Researcher: This site poses a mixed chemical problem. A greasy groove runs between helices and strands, but lysines and glutamates line its rim, so a binder has to bury oily side chains without stranding charge. The target is Vsp, from a family of Borrelia surface lipoproteins, and the chain here may be one domain of it. Everything we say about structure and binding is computed; none of it has been measured.
Target, Vsp: MEFLGKVKEVHTLVKLVDELAKAIGKKIDANGSLAAEVGQNGSLIAGVYSVILAVNTKLKGLETTDNISDKLKREIVAVETEGKTFFDKLKSGNVELGKKDASDDDTKKAIDRIGKKDGDKGVAELIKLNTAIDALLKLAIDAIEASIGELTVKSAVSNN
Starting binder, a 93-residue minibinder: DEEDLIKLFQEFLKKFIDNIPKLLPIKEDDDDDEDSKEEIKKELKNMKEDFEDFKDENKEEFKEYEDDDEVKILYDSMFIIMQAVFKIIFDLQ

Here is the predicted structure of the unmutated complex.
Amino acid sequence: MEFLGKVKEVHTLVKLVDELAKAIGKKIDANGSLAAEVGQNGSLIAGVYSVILAVNTKLKGLETTDNISDKLKREIVAVETEGKTFFDKLKSGNVELGKKDASDDDTKKAIDRIGKKDGDKGVAELIKLNTAIDALLKLAIDAIEASIGELTVKSAVSNN
Amino acid sequence: DEEDLIKLFQEFLKKFIDNIPKLLPIKEDDDDDEDSKEEIKKELKNMKEDFEDFKDENKEEFKEYEDDDEVKILYDSMFIIMQAVFKIIFDLQ
Repeated sequence: MEFLGKVKEVHTLVKLVDELAKAIGKKIDANGSLAAEVGQNGSLIAGVYSVILAVNTKLKGLETTDNISDKLKREIVAVETEGKTFFDKLKSGNVELGKKDASDDDTKKAIDRIGKKDGDKGVAELIKLNTAIDALLKLAIDAIEASIGELTVKSAVSNN
Repeated sequence: DEEDLIKLFQEFLKKFIDNIPKLLPIKEDDDDDEDSKEEIKKELKNMKEDFEDFKDENKEEFKEYEDDDEVKILYDSMFIIMQAVFKIIFDLQ
């Protein structure tokens, strides 16, 4: 389904931030492995910023989906709100986060929702974004399953 | 100039990120299908080739601005994202 596939795409990109957070304080060595590089997180944060831009763009595309319930539309708006809130939080922290030598601690407070749950530079907003996209994905799956059940019971639904 | 290179790189990076979900299904859907694995390999190869082409097309500008912090940040962020994507693909196997 095109709609569910687009929701899954957004879900994938939001979860990618958790993988990116594992690179805090690290660099890619000549073998492609992660090696220590303390306090040089600007490129990592720029990568996260770019991923969230793509998330927000894809979410705006979801609003124009035909034949979705008002409940789904409200959930899409909720995810958009959390995506924008996280993006704006990172942007507001530009002094600490928008430089090549962004510290490990500031970066953890911004994007490491698993290891720094009380982070005040983006993590709180990222947690809400993750919760919202999980809820949207579940709701999208439930809606598809309900539609399949109706088609099975109401053989006249597709009589176009 | 530097601003033009940054804009071109930002556009390339956006296209790269937009295509990442084609490679990373969130849940296993029974992806032992050989055709699905070949399609992922082709897409990954295409993304790598597109980046090499972008570097070649702009190699003089990259050389001229290689010490510029903004250009370097964008360049390095691409490698970090690629590494994260590869790790997900191979760790989920």
What holds the starting complex together?

Modeller: Two binder helices do the work in the model. On the first, Leu13 and Ile17 sit against the target's Ser50, with Ile17 also reaching Val51 and Ala54. Ile20 and Pro21 touch the target's Leu13, Pro21 also meets Glu9, and Leu24 covers Thr12. On the third helix, Ile73 makes a backbone hydrogen bond to Ser43, Ile80 lies over Ile28, Ser43 and Leu44, Ile81 meets Gly47, and Ala84 and Ile88 line up along Leu16, Glu19 and Leu20.

Researcher: The first round pairs two swaps on the first helix, p.Ile17Leu + p.Pro21Lys. How does it fare against the parent?

Modeller: Predicted affinity is much lower, so the starting design stays the parent. There, Ile17 rests on the target's Ser50, Val51 and Ala54, and Pro21 on Glu9 and Leu13. With both swaps the model no longer settles on a placement, so there are no new contacts to read. A long charged lysine facing Leu13 may be the problem, but the two swaps came together and neither can be blamed alone.

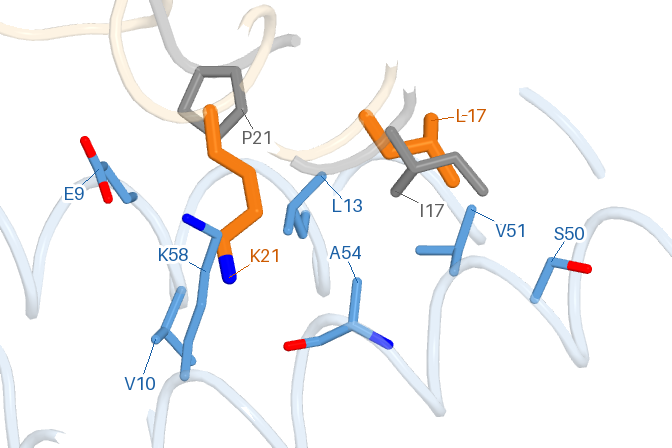
Binder swaps p.Ile17Leu + p.Pro21Lys, new side chains orange and old ones gray, laid onto the earlier pose beside the target's Glu9, Leu13, Ser50, Val51 and Ala54 in blue. Only one of the repeated predictions is pictured each time, with dashes for its possible hydrogen bonds; the text goes by what most predictions agree on, which may be fewer bonds.

Researcher: Next comes p.Ile80Phe, in the middle of the third helix. What does the ring do?

Modeller: It makes predicted binding far stronger, and this design becomes the parent. Ile80 covered the target's Ile28, Ser43 and Leu44; Phe80 keeps all three and adds Ala23, Lys26 and Lys27. Nearby, binder Gln83 gives up its side-chain hydrogen bond to the backbone of Gly32 but now touches Leu34, and Lys87 reaches Glu19. The likely reason is size: a larger, aromatic side chain covers more of this oily patch.

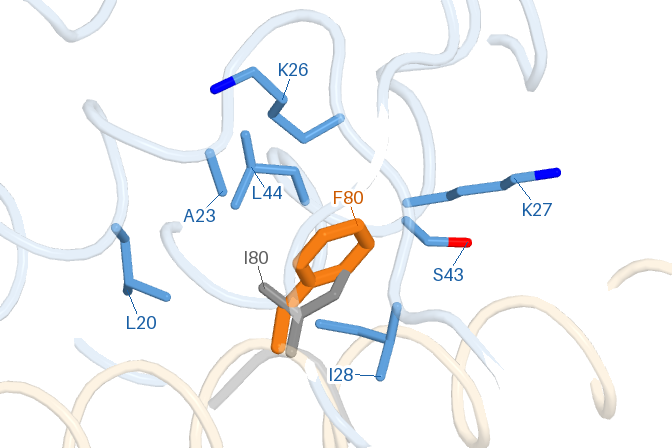
Binder swap p.Ile80Phe beside the target's Ala23, Lys26, Lys27, Ile28, Ser43 and Leu44.

Researcher: On the same helix, p.Val71Ile adds a little bulk. Does the target notice?

Modeller: Predicted binding is unchanged, and the parent stays. Neither Val71 nor Ile71 has a steady contact with the target, which probably explains the flat result. The salt bridge between binder Lys87 and the target's Glu19 does disappear, apparently without a predicted cost.

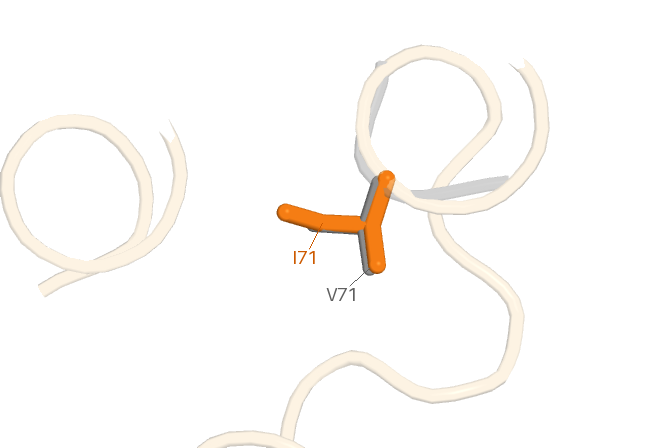
Binder swap p.Val71Ile, with no target residue close enough to be drawn.

Researcher: Then p.Ala84Ser, a small change at a position that faces the target directly.

Modeller: The calculation disfavors it strongly, and the parent is kept. Ala84 nestles against the target's Glu19 and Leu20; with Ser84 the complex has no reliable modelled arrangement. Serine is barely larger than alanine but polar, so a hydroxyl placed against Leu20 may be unwelcome. That is an inference, and the contacts alone don't account for so large a drop.

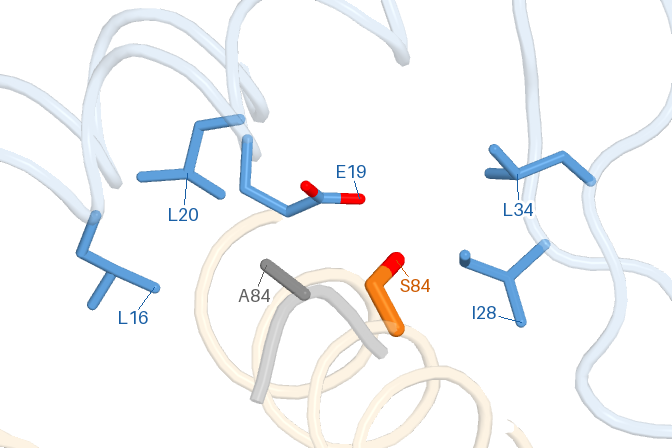
Binder swap p.Ala84Ser, laid onto the earlier pose beside the target's Leu16, Glu19, Leu20, Ile28 and Leu34.

Researcher: One residue earlier, p.Gln83Arg introduces a positive charge. What follows?

Modeller: There is no real change in predicted affinity, so the parent carries on. Arg83 touches the same two target residues as Gln83, Ile28 and Leu34, presumably through the carbon-rich part of its chain. Around it, Ala84 gains Leu16, while Ile73 lets go of Lys100 and Lys87 loses its salt bridge with Glu19.

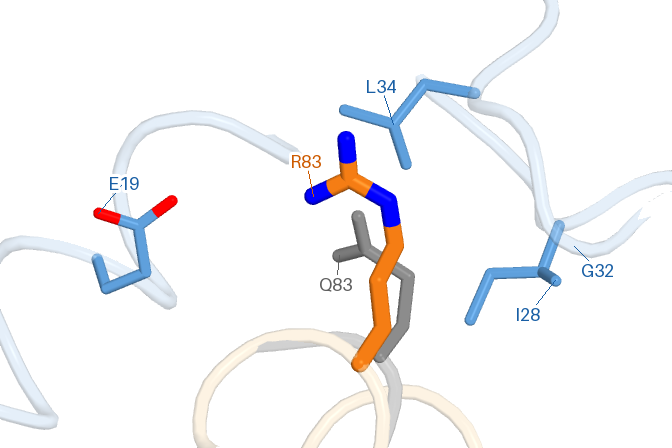
Binder swap p.Gln83Arg beside the target's Glu19, Ile28, Gly32 and Leu34.

Researcher: The next round joins two conservative swaps near opposite ends of the third helix, p.Asp69Glu + p.Ile88Leu.

Modeller: As a pair they leave predicted binding level, and the parent remains. Asp69 holds the target's Lys100 in a salt bridge; Glu69, despite having the same charge, only grazes it. Leu88 keeps Ile88's contact with Glu19 and adds Leu16. Ile73 also loses Lys100, and Lys87 loses Glu19 altogether. Gains and losses may offset each other, but the round can't separate the two swaps.

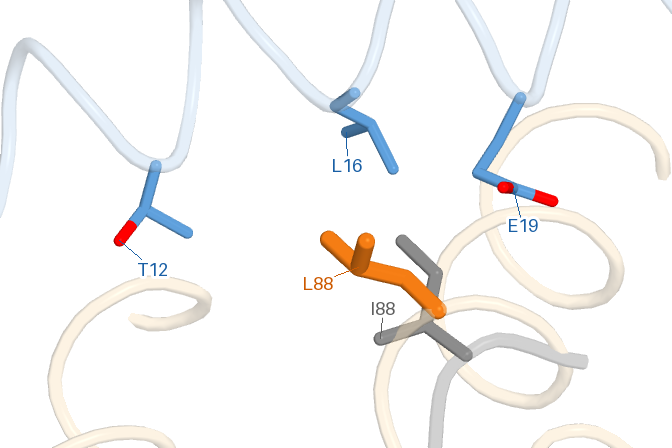
Binder swap p.Ile88Leu, from the pair with p.Asp69Glu, beside the target's Thr12, Leu16 and Glu19.

Researcher: Back on the first helix, p.Asp18Met + p.Pro21Tyr puts two larger, uncharged side chains side by side.

Modeller: The predicted effect is strongly negative, and the parent stands. Before the swaps, Asp18 makes a backbone hydrogen bond to the target's Lys58, and Pro21 sits on Glu9 and Leu13. Afterward the model can't place the binder with confidence. Tyrosine is much bulkier than proline and may simply not fit, though Met18 arrived with it and could share the blame.

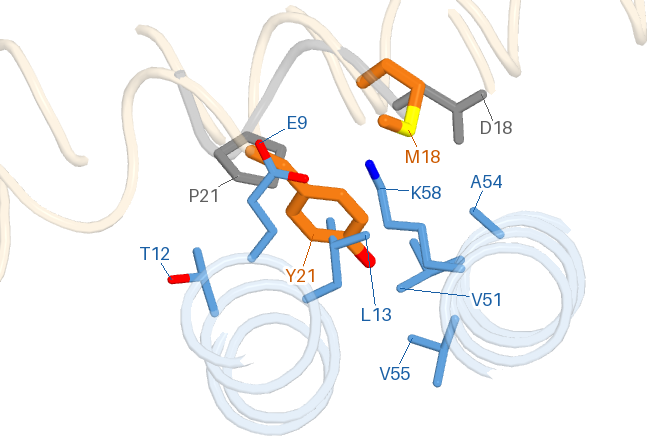
Binder swaps p.Asp18Met + p.Pro21Tyr, laid onto the earlier pose beside the target's Glu9, Leu13, Ala54 and Lys58.

Researcher: What about a gentler pair in the same stretch, p.Asp18Glu + p.Ile20Leu?

Modeller: Predicted affinity holds steady, so the parent is retained. Glu18 keeps the backbone hydrogen bond to the target's Lys58 and also lies against Ala54 and Lys58. Leu20, by contrast, has only a faint touch on Leu13 and Leu16, where Ile20 had a firm contact with Leu13. Binder Lys14 picks up a hydrogen bond to Thr57, and Ile73 drops Lys100. The longer acid may make up for the weaker contact at 20, but that is a guess about a joint result.

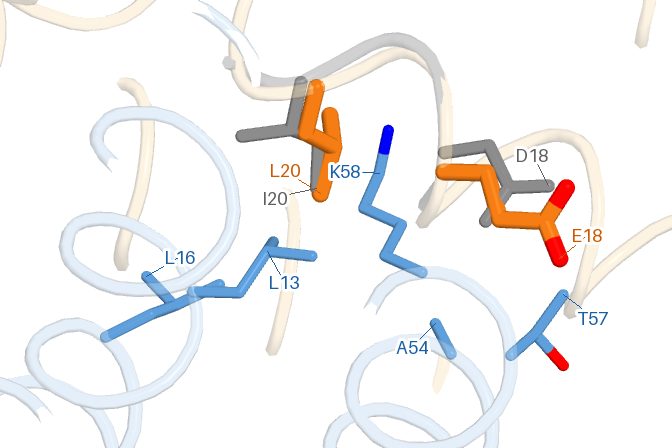
Binder swaps p.Asp18Glu + p.Ile20Leu beside the target's Leu13, Leu16, Ala54, Thr57 and Lys58.

Researcher: Position 21 returns, this time alone and smaller: p.Pro21Ala.

Modeller: Predicted binding is plainly improved, and this becomes the parent. Ala21 touches the same target residues as Pro21, Glu9 and Leu13, so its own contacts don't explain the gain. Its neighbors do shift: Asp18 trades its backbone hydrogen bond to Lys58 for a salt bridge with that lysine, though it now sits near the like-charged Glu9. Pro25 reaches Lys8, and Ile20 leaves Leu13. A small, uncharged side chain seems to suit this spot.

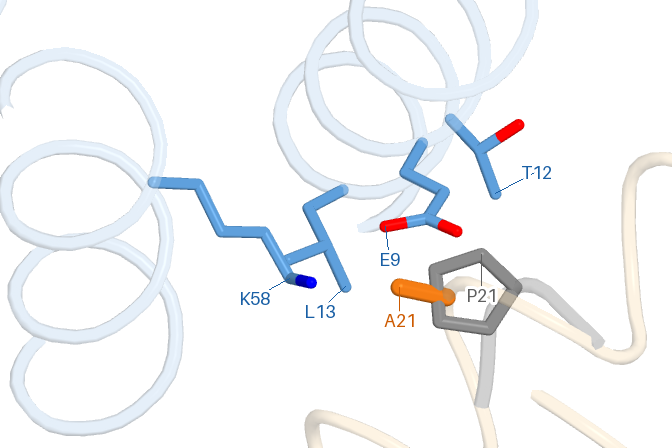
Binder swap p.Pro21Ala beside the target's Glu9, Thr12, Leu13 and Lys58.

Researcher: On the third helix, p.Ile73Leu only moves a branch point. Is that enough to matter?

Modeller: Not by this calculation: the two designs come out about even, and the parent stays. Leu73 keeps the backbone hydrogen bond to the target's Ser43. Its side chain lies on Gly42 and Ser43 instead of Lys100. The two residues are equally greasy and similar in size, which fits a neutral result.

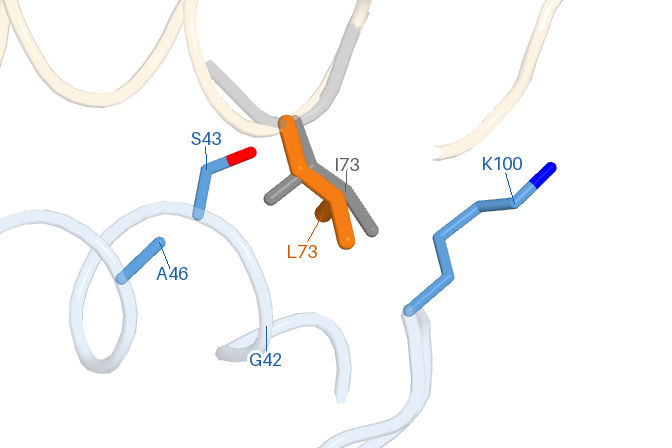
Binder swap p.Ile73Leu beside the target's Gly42, Ser43, Ala46 and Lys100.

Researcher: Then p.Asp29Glu, one acid for another near the end of the first helix.

Modeller: Predicted binding doesn't move, and the parent is kept. Asp29 forms a salt bridge with the target's Lys8, and Glu29 forms the same one. With the charge preserved, the extra length seems to matter little.

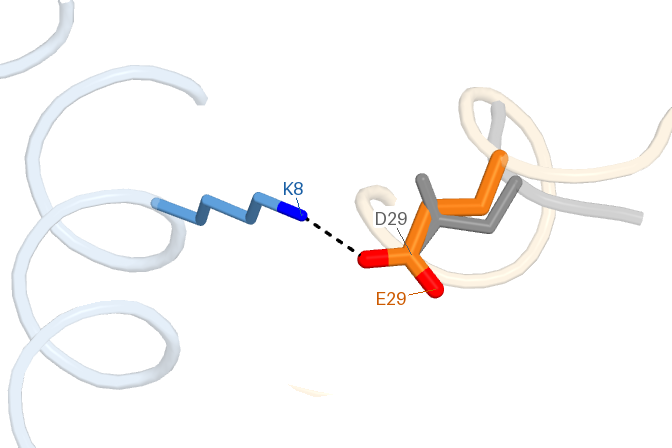
Binder swap p.Asp29Glu beside the target's Lys8.

Researcher: The next round combines p.Pro25Val on the first helix with p.Asp76Gly on the third.

Modeller: This pair is favored by the calculation, by a clear margin, and becomes the parent. Pro25 rests on the target's Lys8 and Thr12; Val25 keeps Lys8 and exchanges Thr12 for Glu9. At 76, both Asp and Gly have only a glancing contact with Ser43. Binder Lys87 also moves out of the neighborhood of the like-charged Lys22, which may ease some repulsion. The credit belongs to the pair, since nothing here tests either swap alone.

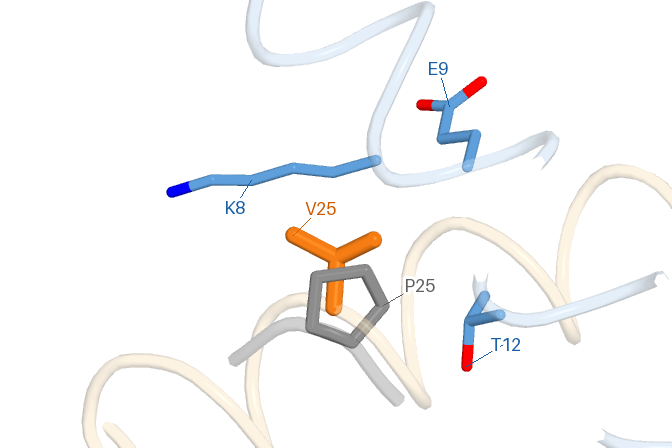
Binder swap p.Pro25Val, from the pair with p.Asp76Gly, beside the target's Lys8, Glu9 and Thr12.

Researcher: Near the start of the chain, p.Asp1Gly + p.Lys7Ser removes two charges.

Modeller: The predicted effect is neutral, and the parent remains. Neither position has a steady contact with the target before or after, so losing those charges probably has little to act on.

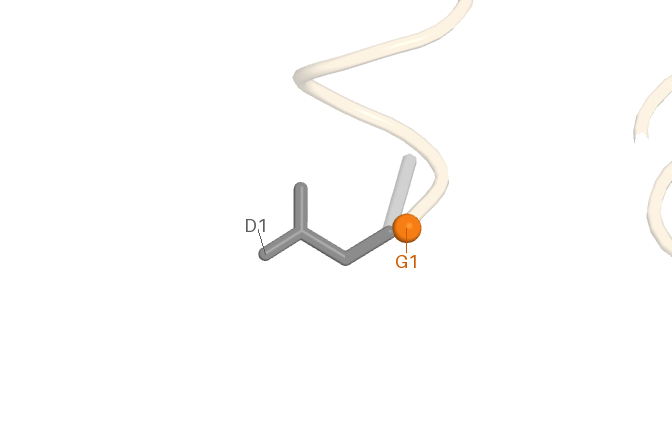
Binder swap p.Asp1Gly, from the pair with p.Lys7Ser, with no target residue close enough to be drawn.

Researcher: And p.Asp35Lys, a full charge reversal on the second helix?

Modeller: It too leaves predicted affinity where it was, and the parent stays. Neither Asp35 nor Lys35 meets the target steadily. Even a reversed charge seems to count for little this far from the contact surface.

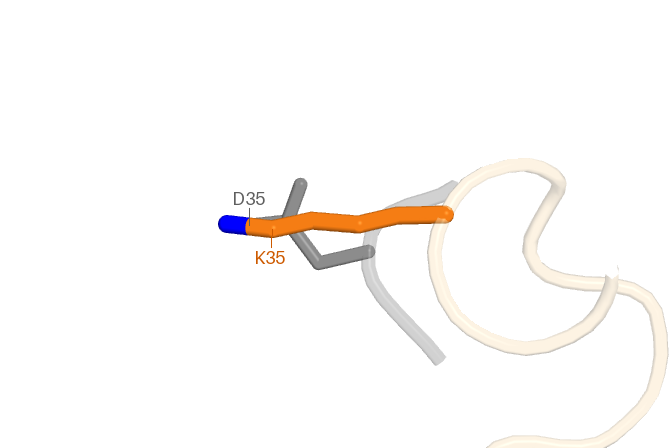
Binder swap p.Asp35Lys, with no target residue close enough to be drawn.

Researcher: The parent has changed since p.Ile73Leu was tried. What does the same swap do now?

Modeller: It makes no appreciable difference to predicted binding, so Ile73 stays in the parent. Leu73 again keeps the backbone hydrogen bond to the target's Ser43. This time it holds on to Lys100 as well and adds Gly42, while binder Lys14 settles against Thr57. Similar size and greasiness again look like the simplest explanation.

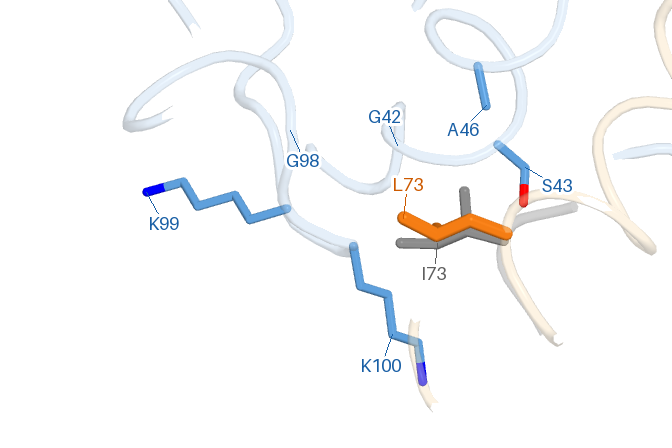
Binder swap p.Ile73Leu in the newer parent, beside the target's Gly42, Ser43, Ala46 and Lys100.

Researcher: Now p.Asp18Met + p.Lys72Glu, which removes one charge and flips another.

Modeller: Predicted binding is much as before, and the parent is not replaced. Asp18 has a salt bridge with the target's Lys58 but lies near the like-charged Glu9; Met18 gives up both and leans on Ala54, Thr57 and Lys58. Lys72 sits close to the target's Lys100, and Glu72 turns that repulsion into a salt bridge, which Asp69 forms too. The better charge match brings no visible gain, and the contacts don't say why.

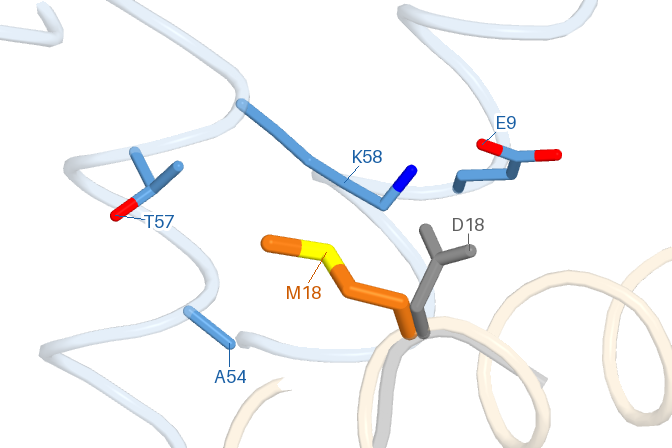
Binder swap p.Asp18Met, from the pair with p.Lys72Glu, beside the target's Glu9, Ala54, Thr57 and Lys58.

Researcher: Which design stands at the end?

Modeller: The parent from the p.Pro25Val + p.Asp76Gly round, which also carries p.Ile80Phe and p.Pro21Ala. Its predicted affinity is far higher than the starting design's, and its modelled interface is confident.
Final binder: DEEDLIKLFQEFLKKFIDNIAKLLVIKEDDDDDEDSKEEIKKELKNMKEDFEDFKDENKEEFKEYEDDDEVKILYGSMFFIMQAVFKIIFDLQ

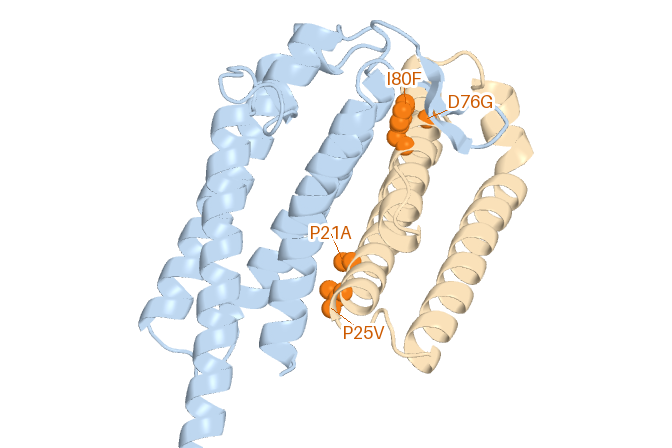
The whole final complex, target pale blue and binder pale orange, with the side chains that differ from the start as orange spheres.

Researcher: So what does this target want from a binder?

Modeller: Above all, the predictions favor a large aromatic at 80, where Phe covers Ala23, Lys26, Ile28, Ser43 and Leu44 on the target. They favor a small, nonpolar residue at 84, against Glu19 and Leu20; even serine is heavily disfavored there. At 21, beside Glu9 and Leu13, alanine is the best of those tried. Lysine and tyrosine both belong to failed pairs, so avoiding bulk there is sensible but not proven.

Researcher: And the rest of the surface?

Modeller: Position 73 accepts either Ile or Leu, with the backbone hydrogen bond to Ser43 kept in both. Ile17 fills a greasy spot by Ser50, Val51 and Ala54, but its one swap came with lysine at 21, so its own weight is unknown. Val25 is worth keeping along with Gly76, as a pair. An acid at 29 suits Lys8, and either length serves. Charge at the rim looks forgiving: Gln83 can become Arg, and changes at 18 and 72 pass without a predicted penalty in the final parent. Positions 1, 7, 35 and 71, away from the target, offer little leverage. The predictions favor spending effort on the greasy center before adding salt bridges at the edge.